Side-chain changes in a minibinder against an LprI-like protein

The target is a lysozyme inhibitor LprI-like N-terminal domain-containing protein from Pseudomonadota.

Target sequence, possibly one domain of the protein: MTKLFALVPPLVLLTLSAADPARAASFACDKAGTPDETAICAHLPLNDMDVEMATRFAILKDVLPMGGQTKLRDDQETWLKERHACGADLACLRGLYETRLKVLRGVLAEFAKQGPQ

Starting minibinder: SSLEEMVERFIEDIIIVFSALLKNKSNKKSRRFYSKKLYVIIKEFIKVVKKRLKYRLEQIKKKK

A model of the two together, with the target as the first chain:
Amino acid sequence: MTKLFALVPPLVLLTLSAADPARAASFACDKAGTPDETAICAHLPLNDMDVEMATRFAILKDVLPMGGQTKLRDDQETWLKERHACGADLACLRGLYETRLKVLRGVLAEFAKQGPQ
Amino acid sequence: SSLEEMVERFIEDIIIVFSALLKNKSNKKSRRFYSKKLYVIIKEFIKVVKKRLKYRLEQIKKKK
């Protein structure tokens, strides 16, 4: 429709020169060393899901009580091994991210129901 | 579309926590609890939106 990108030009240009290099995902894509990481960096939908997953993990790590944080970290560690096992299989990776995002959203919803102890 | 869907999902999360805040607004401990958590969610949401907008602008500049 119209040019909305005019709202950001000066700040975006400055931040681009100082921005994190090659950070299209939650990890440095110029340091991708495994087939799953390479596939995530090469495919925008996987890249978007990886960034959302990392953001949700960071939120939950901050908002959950200690026991919930421990489970969150343990589950993430297990999940990352599963992601590695997908290799570059795009359907495997997509399904894995979709399931993980659903789980992390559910954790937040359950946290909101429980409230302070 | 993928960015739009992500934004919609985070807005749903914000609504969930804000609703819990409203449900418990008469209790000072609960108000403080949910307000702090809502702040974290909003802060991380803004951060990720900025990151993905910057990335998409980079993609447009590379595509000719």

All structures and binding outcomes here are computed, not measured.

Trial 1 makes Lys36Arg + Tyr55Asn in the starting design, our initial reference. Both sit on the binder's second helix, where Lys36 has no steady partner and Tyr55 rests against target Ala24 and Leu44. Swapped into the reference, the pair severely impairs predicted binding. The binder can no longer be placed reliably, so there are no new contacts to read, though a small polar amide may suit that nonpolar patch poorly.

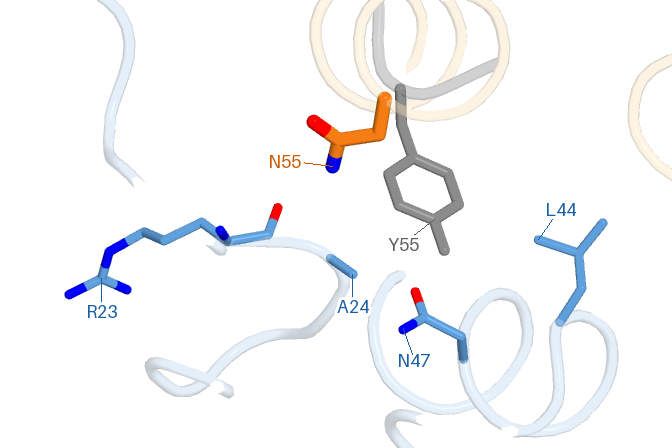
Tyr55Asn overlaid on the reference pose near target Ala24 and Leu44, with the old side chain gray, the new one orange and target residues blue. The close-ups each come from a single predicted structure, whose polar contacts are dashed; a bond that most other predictions lack is treated as absent in the text.

Trial 2 is Phe33Leu + Arg52Leu. Phe33 lies against target Phe111, Gly115 and Pro116, while Arg52 pairs with target Asp48, touches Val51 and hydrogen-bonds to Asn47 and the Ala24 backbone. For this variant, binding is predicted to deteriorate sharply, and no dependable pose emerges. Leucine offers neither an aromatic face nor arginine's polar bonds, so both ends of the interface may suffer.

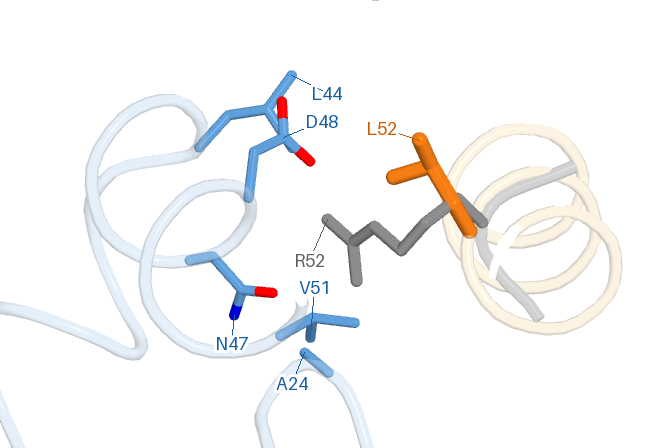
Arg52Leu overlaid on the reference pose beside target Ala24, Asn47, Asp48 and Val51.

Trial 3 tries Lys29Glu + Phe33Leu, pairing the same ring replacement with a change at a lysine that grazes target Pro116 and Gln117. As far as modelled binding goes, the combination is highly detrimental. The pose is again uncertain. Recurring trouble with Phe33Leu suggests that the ring matters, although neither trial isolates it.

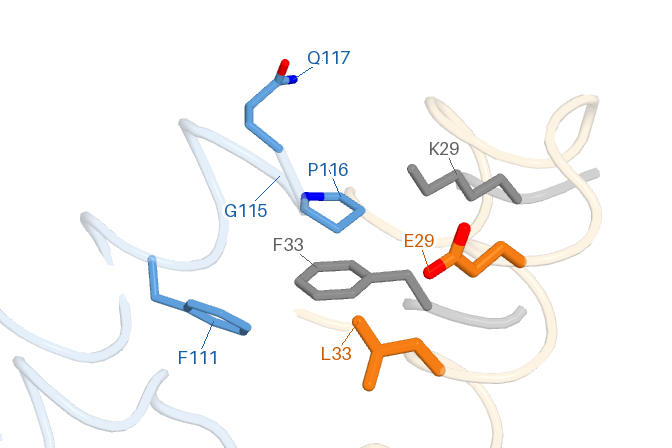
Lys29Glu + Phe33Leu near target Phe111, Gly115, Pro116 and Gln117.

Trial 4 is Asp13Arg + Ala20Asp + Arg52Tyr. On the first helix, Asp13 forms a salt bridge with target Arg56 and Ala20 skims target Ala112; on the second, Arg52 holds target Asp48. The changes render the binder far less sticky in the prediction, with no trustworthy placement. Removing the charges that complement target Arg56 and Asp48 is a plausible cause.

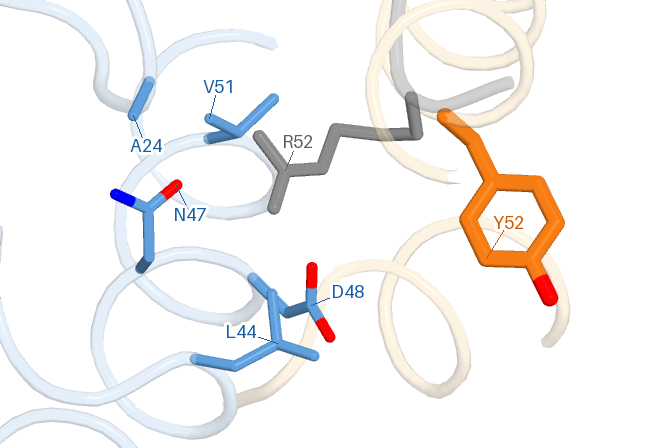
Arg52Tyr overlaid on the reference pose beside target Ala24, Asn47 and Asp48.

Trial 5 makes Glu12Trp + Tyr55Met + Glu58Ile. Glu12 pairs with target Arg105, Tyr55 covers target Ala24 and Leu44, and Glu58 has no lasting contact. Put into the reference, these changes greatly impair computed binding. With the pose unresolved, I can suspect the loss of Glu12's charge but cannot assign blame.

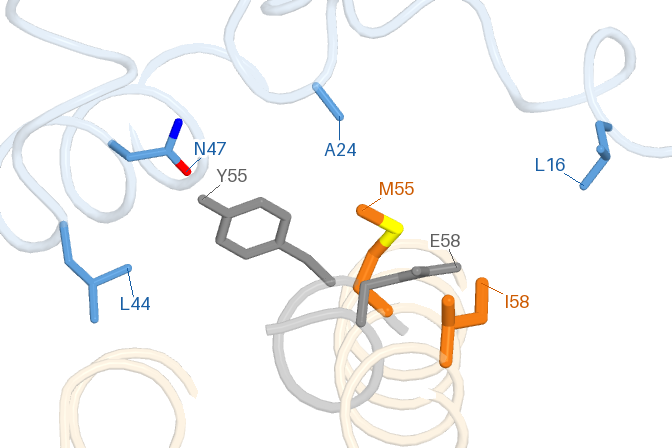
Tyr55Met + Glu58Ile with target Leu16, Ala24, Leu44 and Asn47.

Trial 6 is Arg9Ile + Glu12Leu + Glu44Arg. Arg9 and Glu12 form salt bridges with target Glu52 and Arg105 respectively, and Glu44 leans on target Ile59. Binding is expected to deteriorate badly, so the starting design remains the reference. There is no reliable pose to inspect, but hydrocarbon side chains probably make poor partners for this charged patch.

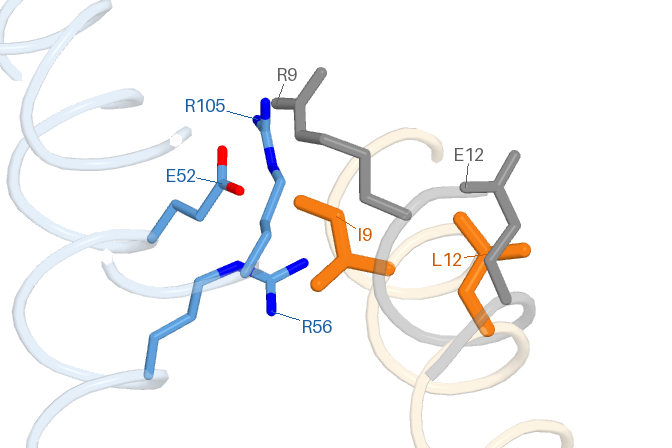
Arg9Ile + Glu12Leu with target Glu52, Arg56 and Arg105.

Trial 7 tries Lys51Gln + Lys64Gln. Lys51 lies against target Val51, and the terminal Lys64 has no steady contact. For predicted binding the pair is beneficial, and it becomes the reference. Gln51 hydrogen-bonds to the backbone of target Arg23, and binder Glu58 now reaches target Pro21 and Ala22. Since Gln64 remains unengaged, the neutral amide beside this target loop is the likelier contributor, though it is not tested alone.

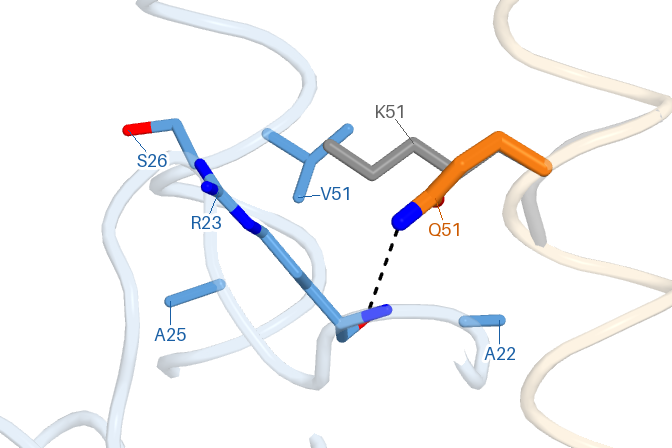
Lys51Gln among target Ala22, Arg23, Ala25 and Val51.

Trial 8 is Phe10Met + Lys37Glu + Arg56Lys. Phe10 spans target Glu52, Thr55 and Arg56, Lys37 meets target Val63 and Phe111, and the binder's own Arg56 engages target Asp48 and Leu44. The set renders the modelled binder less sticky. Met10 keeps only target Thr55 and Lys56 has no steady partner, while Glu37 retains its packing and adds target Ala112. The missing ring and salt bridge may both contribute, as may a carboxylate among nonpolar neighbors.

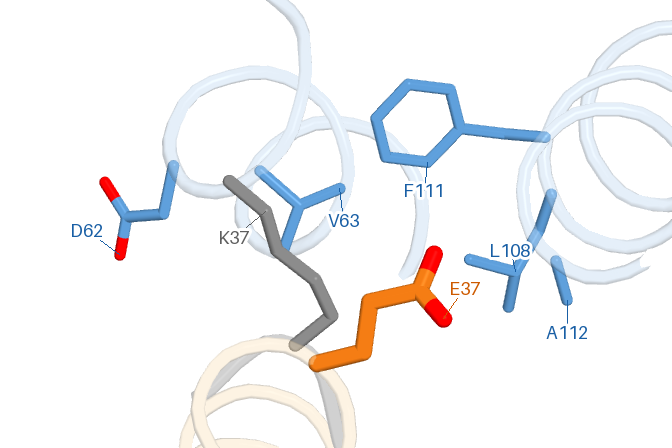
Lys37Glu with target Asp62, Val63, Phe111 and Ala112.

Trial 9 makes Ile41Arg + Gln51Glu + Tyr55Gln. Ile41 touches target Leu108, Gln51 bonds to the target Arg23 backbone, and Tyr55 lies along that loop and target Leu44, bonding to Asn47. Introduced together, they severely impair predicted binding. The pose shifts, with Arg41 reaching target Ala58, Ile59 and Asp62, while Glu51 and Gln55 only brush the loop. A new salt bridge to Asp62 apparently cannot repay the lost packing and hydrogen bonds.

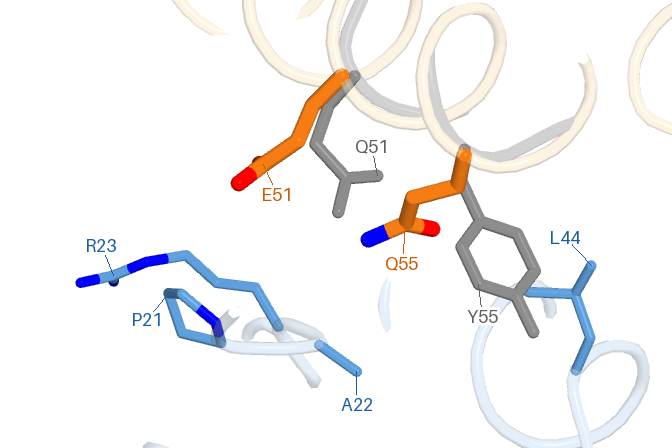
Gln51Glu + Tyr55Gln near target Pro21, Ala22, Arg23 and Leu44, with the reference overlaid on the variant's pose.

Trial 10 is Ala20Ser + Lys29Phe + Ile41Val. Ala20 and Lys29 graze target Ala112 and Pro116 respectively, and Ile41 sits against target Leu108. For this variant, computed binding deteriorates. Ser20 gains a hydrogen bond to the target Ala112 backbone, but Phe29 finds no steady partner and Val41 only skims target Ile59. Valine may be too short to fill isoleucine's place.

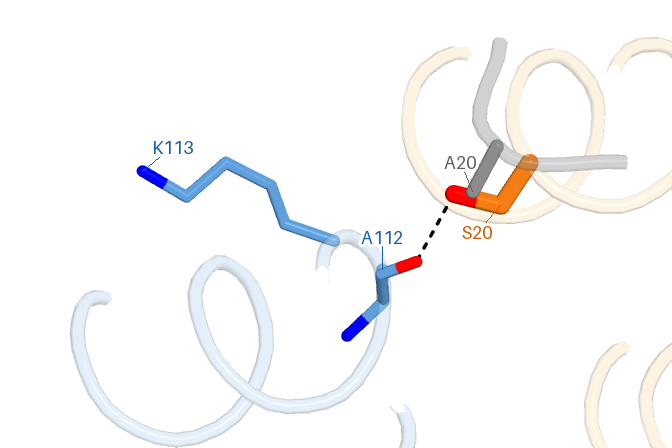
Ala20Ser beside target Ala112 and Lys113.

Trial 11 tries Arg9Gln + Asp13Val + Tyr34Asn. In the reference, Arg9 pairs with target Glu52, Asp13 with target Arg56 and Arg105, and Tyr34 bonds to the target backbone at Ala112 and Gly115. In terms of predicted binding, this is strongly detrimental. Gln9 hydrogen-bonds to those arginines, but Val13 keeps only its packing against target Leu108, and Asn34 scarcely reaches target Gln114. Losing the acid and tyrosine's reach probably outweighs the gain.

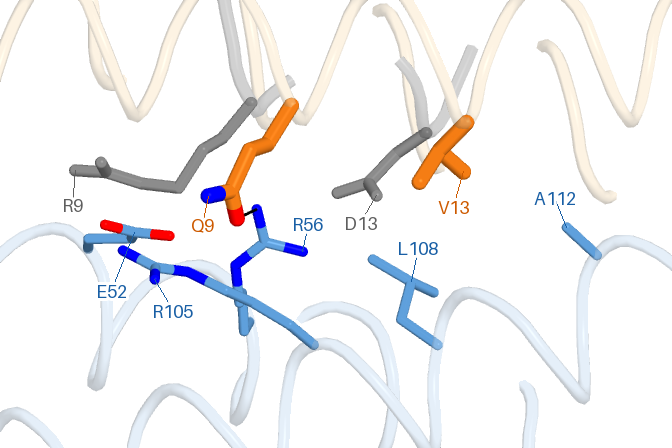
Arg9Gln + Asp13Val with target Glu52, Arg56, Arg105 and Leu108.

Trial 12 is Ala20Lys + Ser30Lys + Lys37Leu. Ala20 and Ser30 lightly touch target Ala112 and Pro116 respectively, while Lys37 lies against target Val63 and Phe111. The changes render the binder stickier in the prediction and are carried forward as the new reference. Lys20 and Lys30 make fuller contact with the same neighbors, and Leu37 adds target Ala112, although Tyr34 lets go of target Gly115. Glu37 also reached Ala112, so any benefit from leucine likely reflects its nonpolar character. The longer lysines may share the credit.

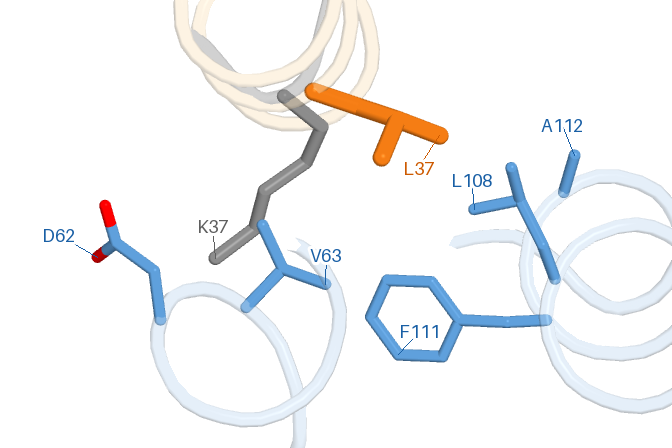
Lys37Leu with target Val63, Leu108, Phe111 and Ala112.

Trial 13 makes Glu44Asp + Tyr55Val. Glu44 contacts target Ile59, and Tyr55 covers target Arg23, Ala24 and Leu44. Swapped in, the pair does not appreciably alter modelled binding, and the reference stays. Asp44 keeps Ile59 despite nearing the like charge of target Asp62, while Val55 hardly reaches Leu44. The tyrosine ring thus seems dispensable here, perhaps offset by new contacts from binder Ser2 and Arg52.

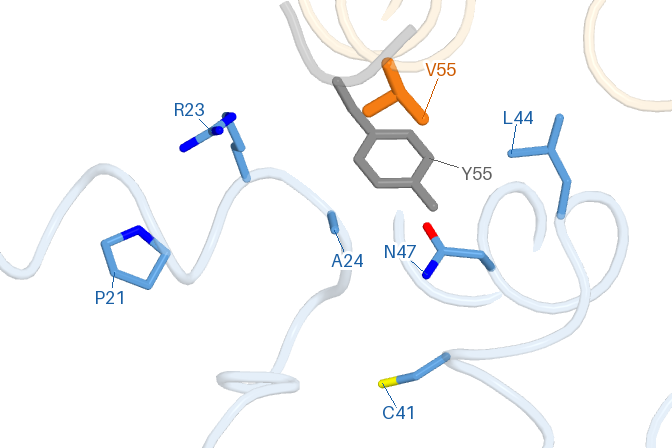
Tyr55Val near target Arg23, Ala24, Leu44 and Asn47.

Trial 14 is Val40Ile + Lys54Ala. Val40 nestles against target Ile59, Asp62 and Val63, and Lys54 just brushes target Pro21. Binding is predicted to persist essentially unchanged, and neither change is kept. Ile40 has the same partners and Ala54 grazes target Ala22, suggesting that the extra carbon adds little and that position 54 is peripheral.

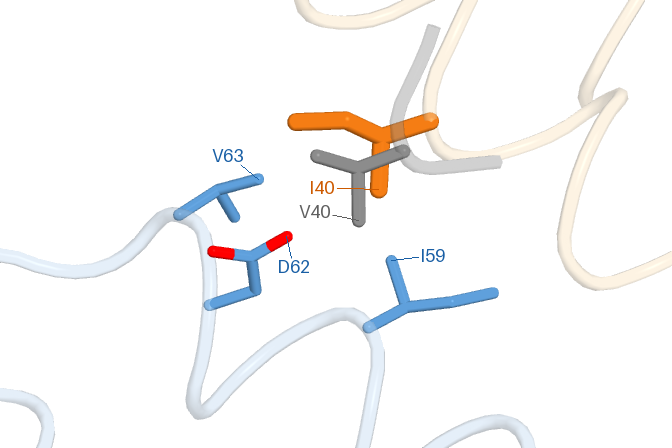
Val40Ile with target Ile59, Asp62 and Val63.

Trial 15 tries Arg9Lys + Phe33Tyr + Glu44Gln. Arg9 now lies against the similarly charged target Arg105, Phe33 against target Phe111, Gly115 and Pro116, and Glu44 against target Ile59. As far as computed binding goes, the set is roughly neutral and is not adopted. Each replacement preserves that packing, and Tyr33 adds a hydrogen bond to the target Phe111 backbone. Keeping an aromatic ring probably matters more than adding a hydroxyl.

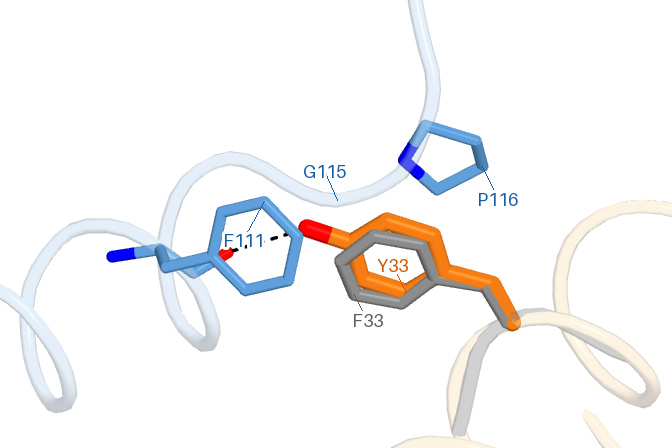
Phe33Tyr beside target Phe111, Gly115 and Pro116.

Trial 16 is Lys29Glu + Arg52Leu. Lys29 touches target Pro116 and bonds to the Gln117 backbone, while Arg52 engages target Asp48, Val51 and the Ala24 backbone. The pair leaves the modelled binder less sticky. The pose shifts, Glu29 keeps only Pro116, and Leu52 merely grazes target Arg23. Binder Tyr55 also leaves target Ala24 and Leu44, consistent with Arg52 helping to position this end of the helix.

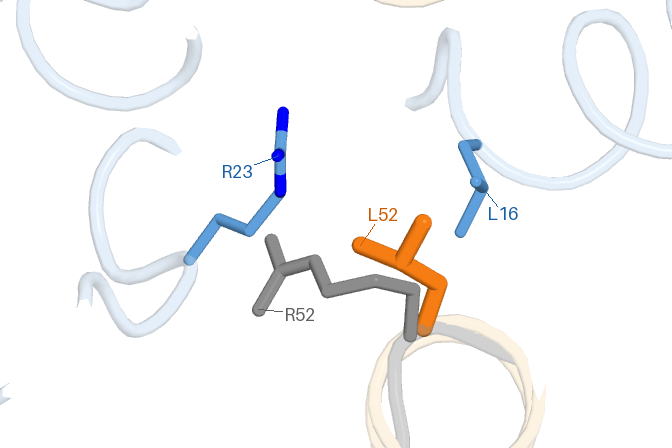
Arg52Leu near target Leu16 and Arg23, with the reference overlaid on the variant's pose.

Trial 17 makes Asp13Trp + Lys30Tyr. Asp13 pairs with target Arg56, and Lys30 rests on target Pro116. Placed in the reference, these changes impair predicted binding. Tyr30 retains the proline contact, whereas Trp13 trades the salt bridge for packing against target Ala109. As with arginine and valine at this position, the missing negative charge is a likely cost.

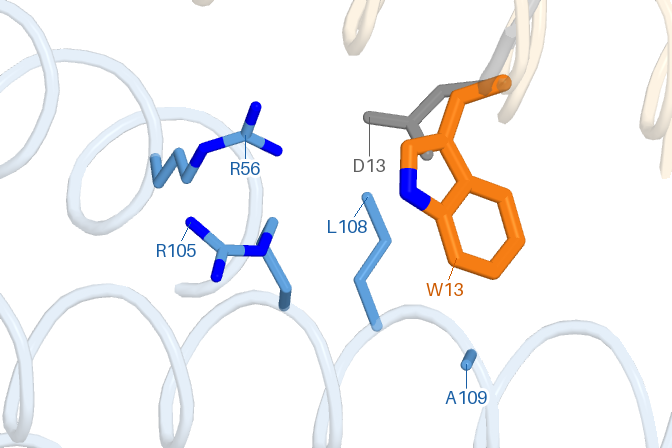
Asp13Trp with target Arg56, Arg105, Leu108 and Ala109.

Trial 18 is Ser2Ala + Arg9Asp + Lys54Gln. Ser2 touches target Asp48, Arg9 abuts target Arg105, and Lys54 skims target Pro21. For this variant, binding is expected to stay about the same, and the reference is retained. Ala2 and Gln54 make only glancing contacts. Asp9 forms a salt bridge with target Arg105 but approaches target Glu52, so attraction and repulsion may cancel.

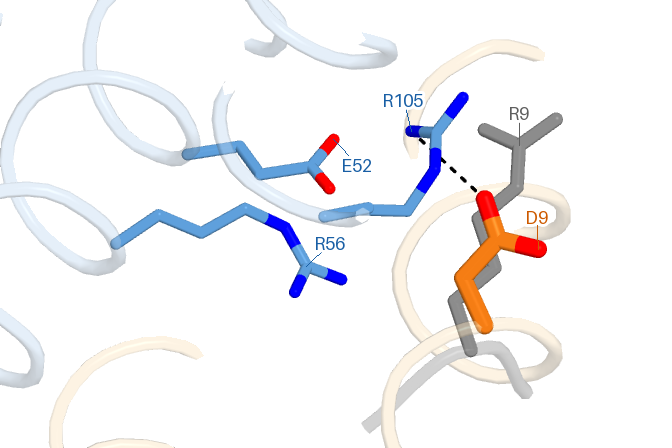
Arg9Asp with target Glu52, Arg56 and Arg105.

The best design overall comes from trial 12. It carries Ala20Lys + Ser30Lys + Lys37Leu + Lys51Gln + Lys64Gln, has a confidently modelled interface, and is predicted to bind far better than the start.

Final sequence: SSLEEMVERFIEDIIIVFSKLLKNKSNKKKRRFYSKLLYVIIKEFIKVVKQRLKYRLEQIKKKQ

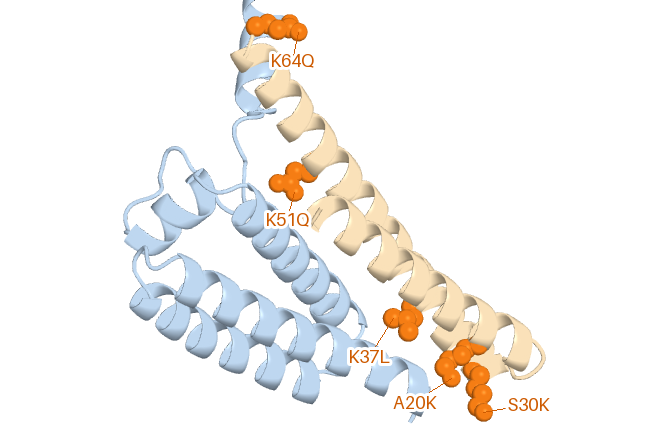
The final complex, with the target pale blue, the binder pale orange and side chains that differ from the start as orange spheres.

Since every trial combines changes, preferences at single positions remain inferences. The predictions favor a nonpolar center on the binder's second helix: leucine at 37, valine or isoleucine at 40 and isoleucine at 41, together covering target Ile59, Val63, Leu108 and Phe111. Toward the target's C-terminus, they favor phenylalanine or tyrosine at binder position 33 and tyrosine at 34, with lysines at 20 and 30 reaching target Ala112 and Pro116.

Around that center, the favored binder keeps Phe10 across target Thr55 and its neighbors, Asp13 opposite target Arg56, arginines at 52 and 56 beside target Asp48, and a neutral Gln51 bonding to the target's loop backbone. Binder positions 9, 44 and 54 appear more forgiving, and 55 accepts valine in the improved design. The predictions argue against removing the charges at binder positions 13 and 52, giving up the rings at 10, 33 and 34, or shortening or charging Ile41, even when the variant gains a hydrogen bond or salt bridge in return.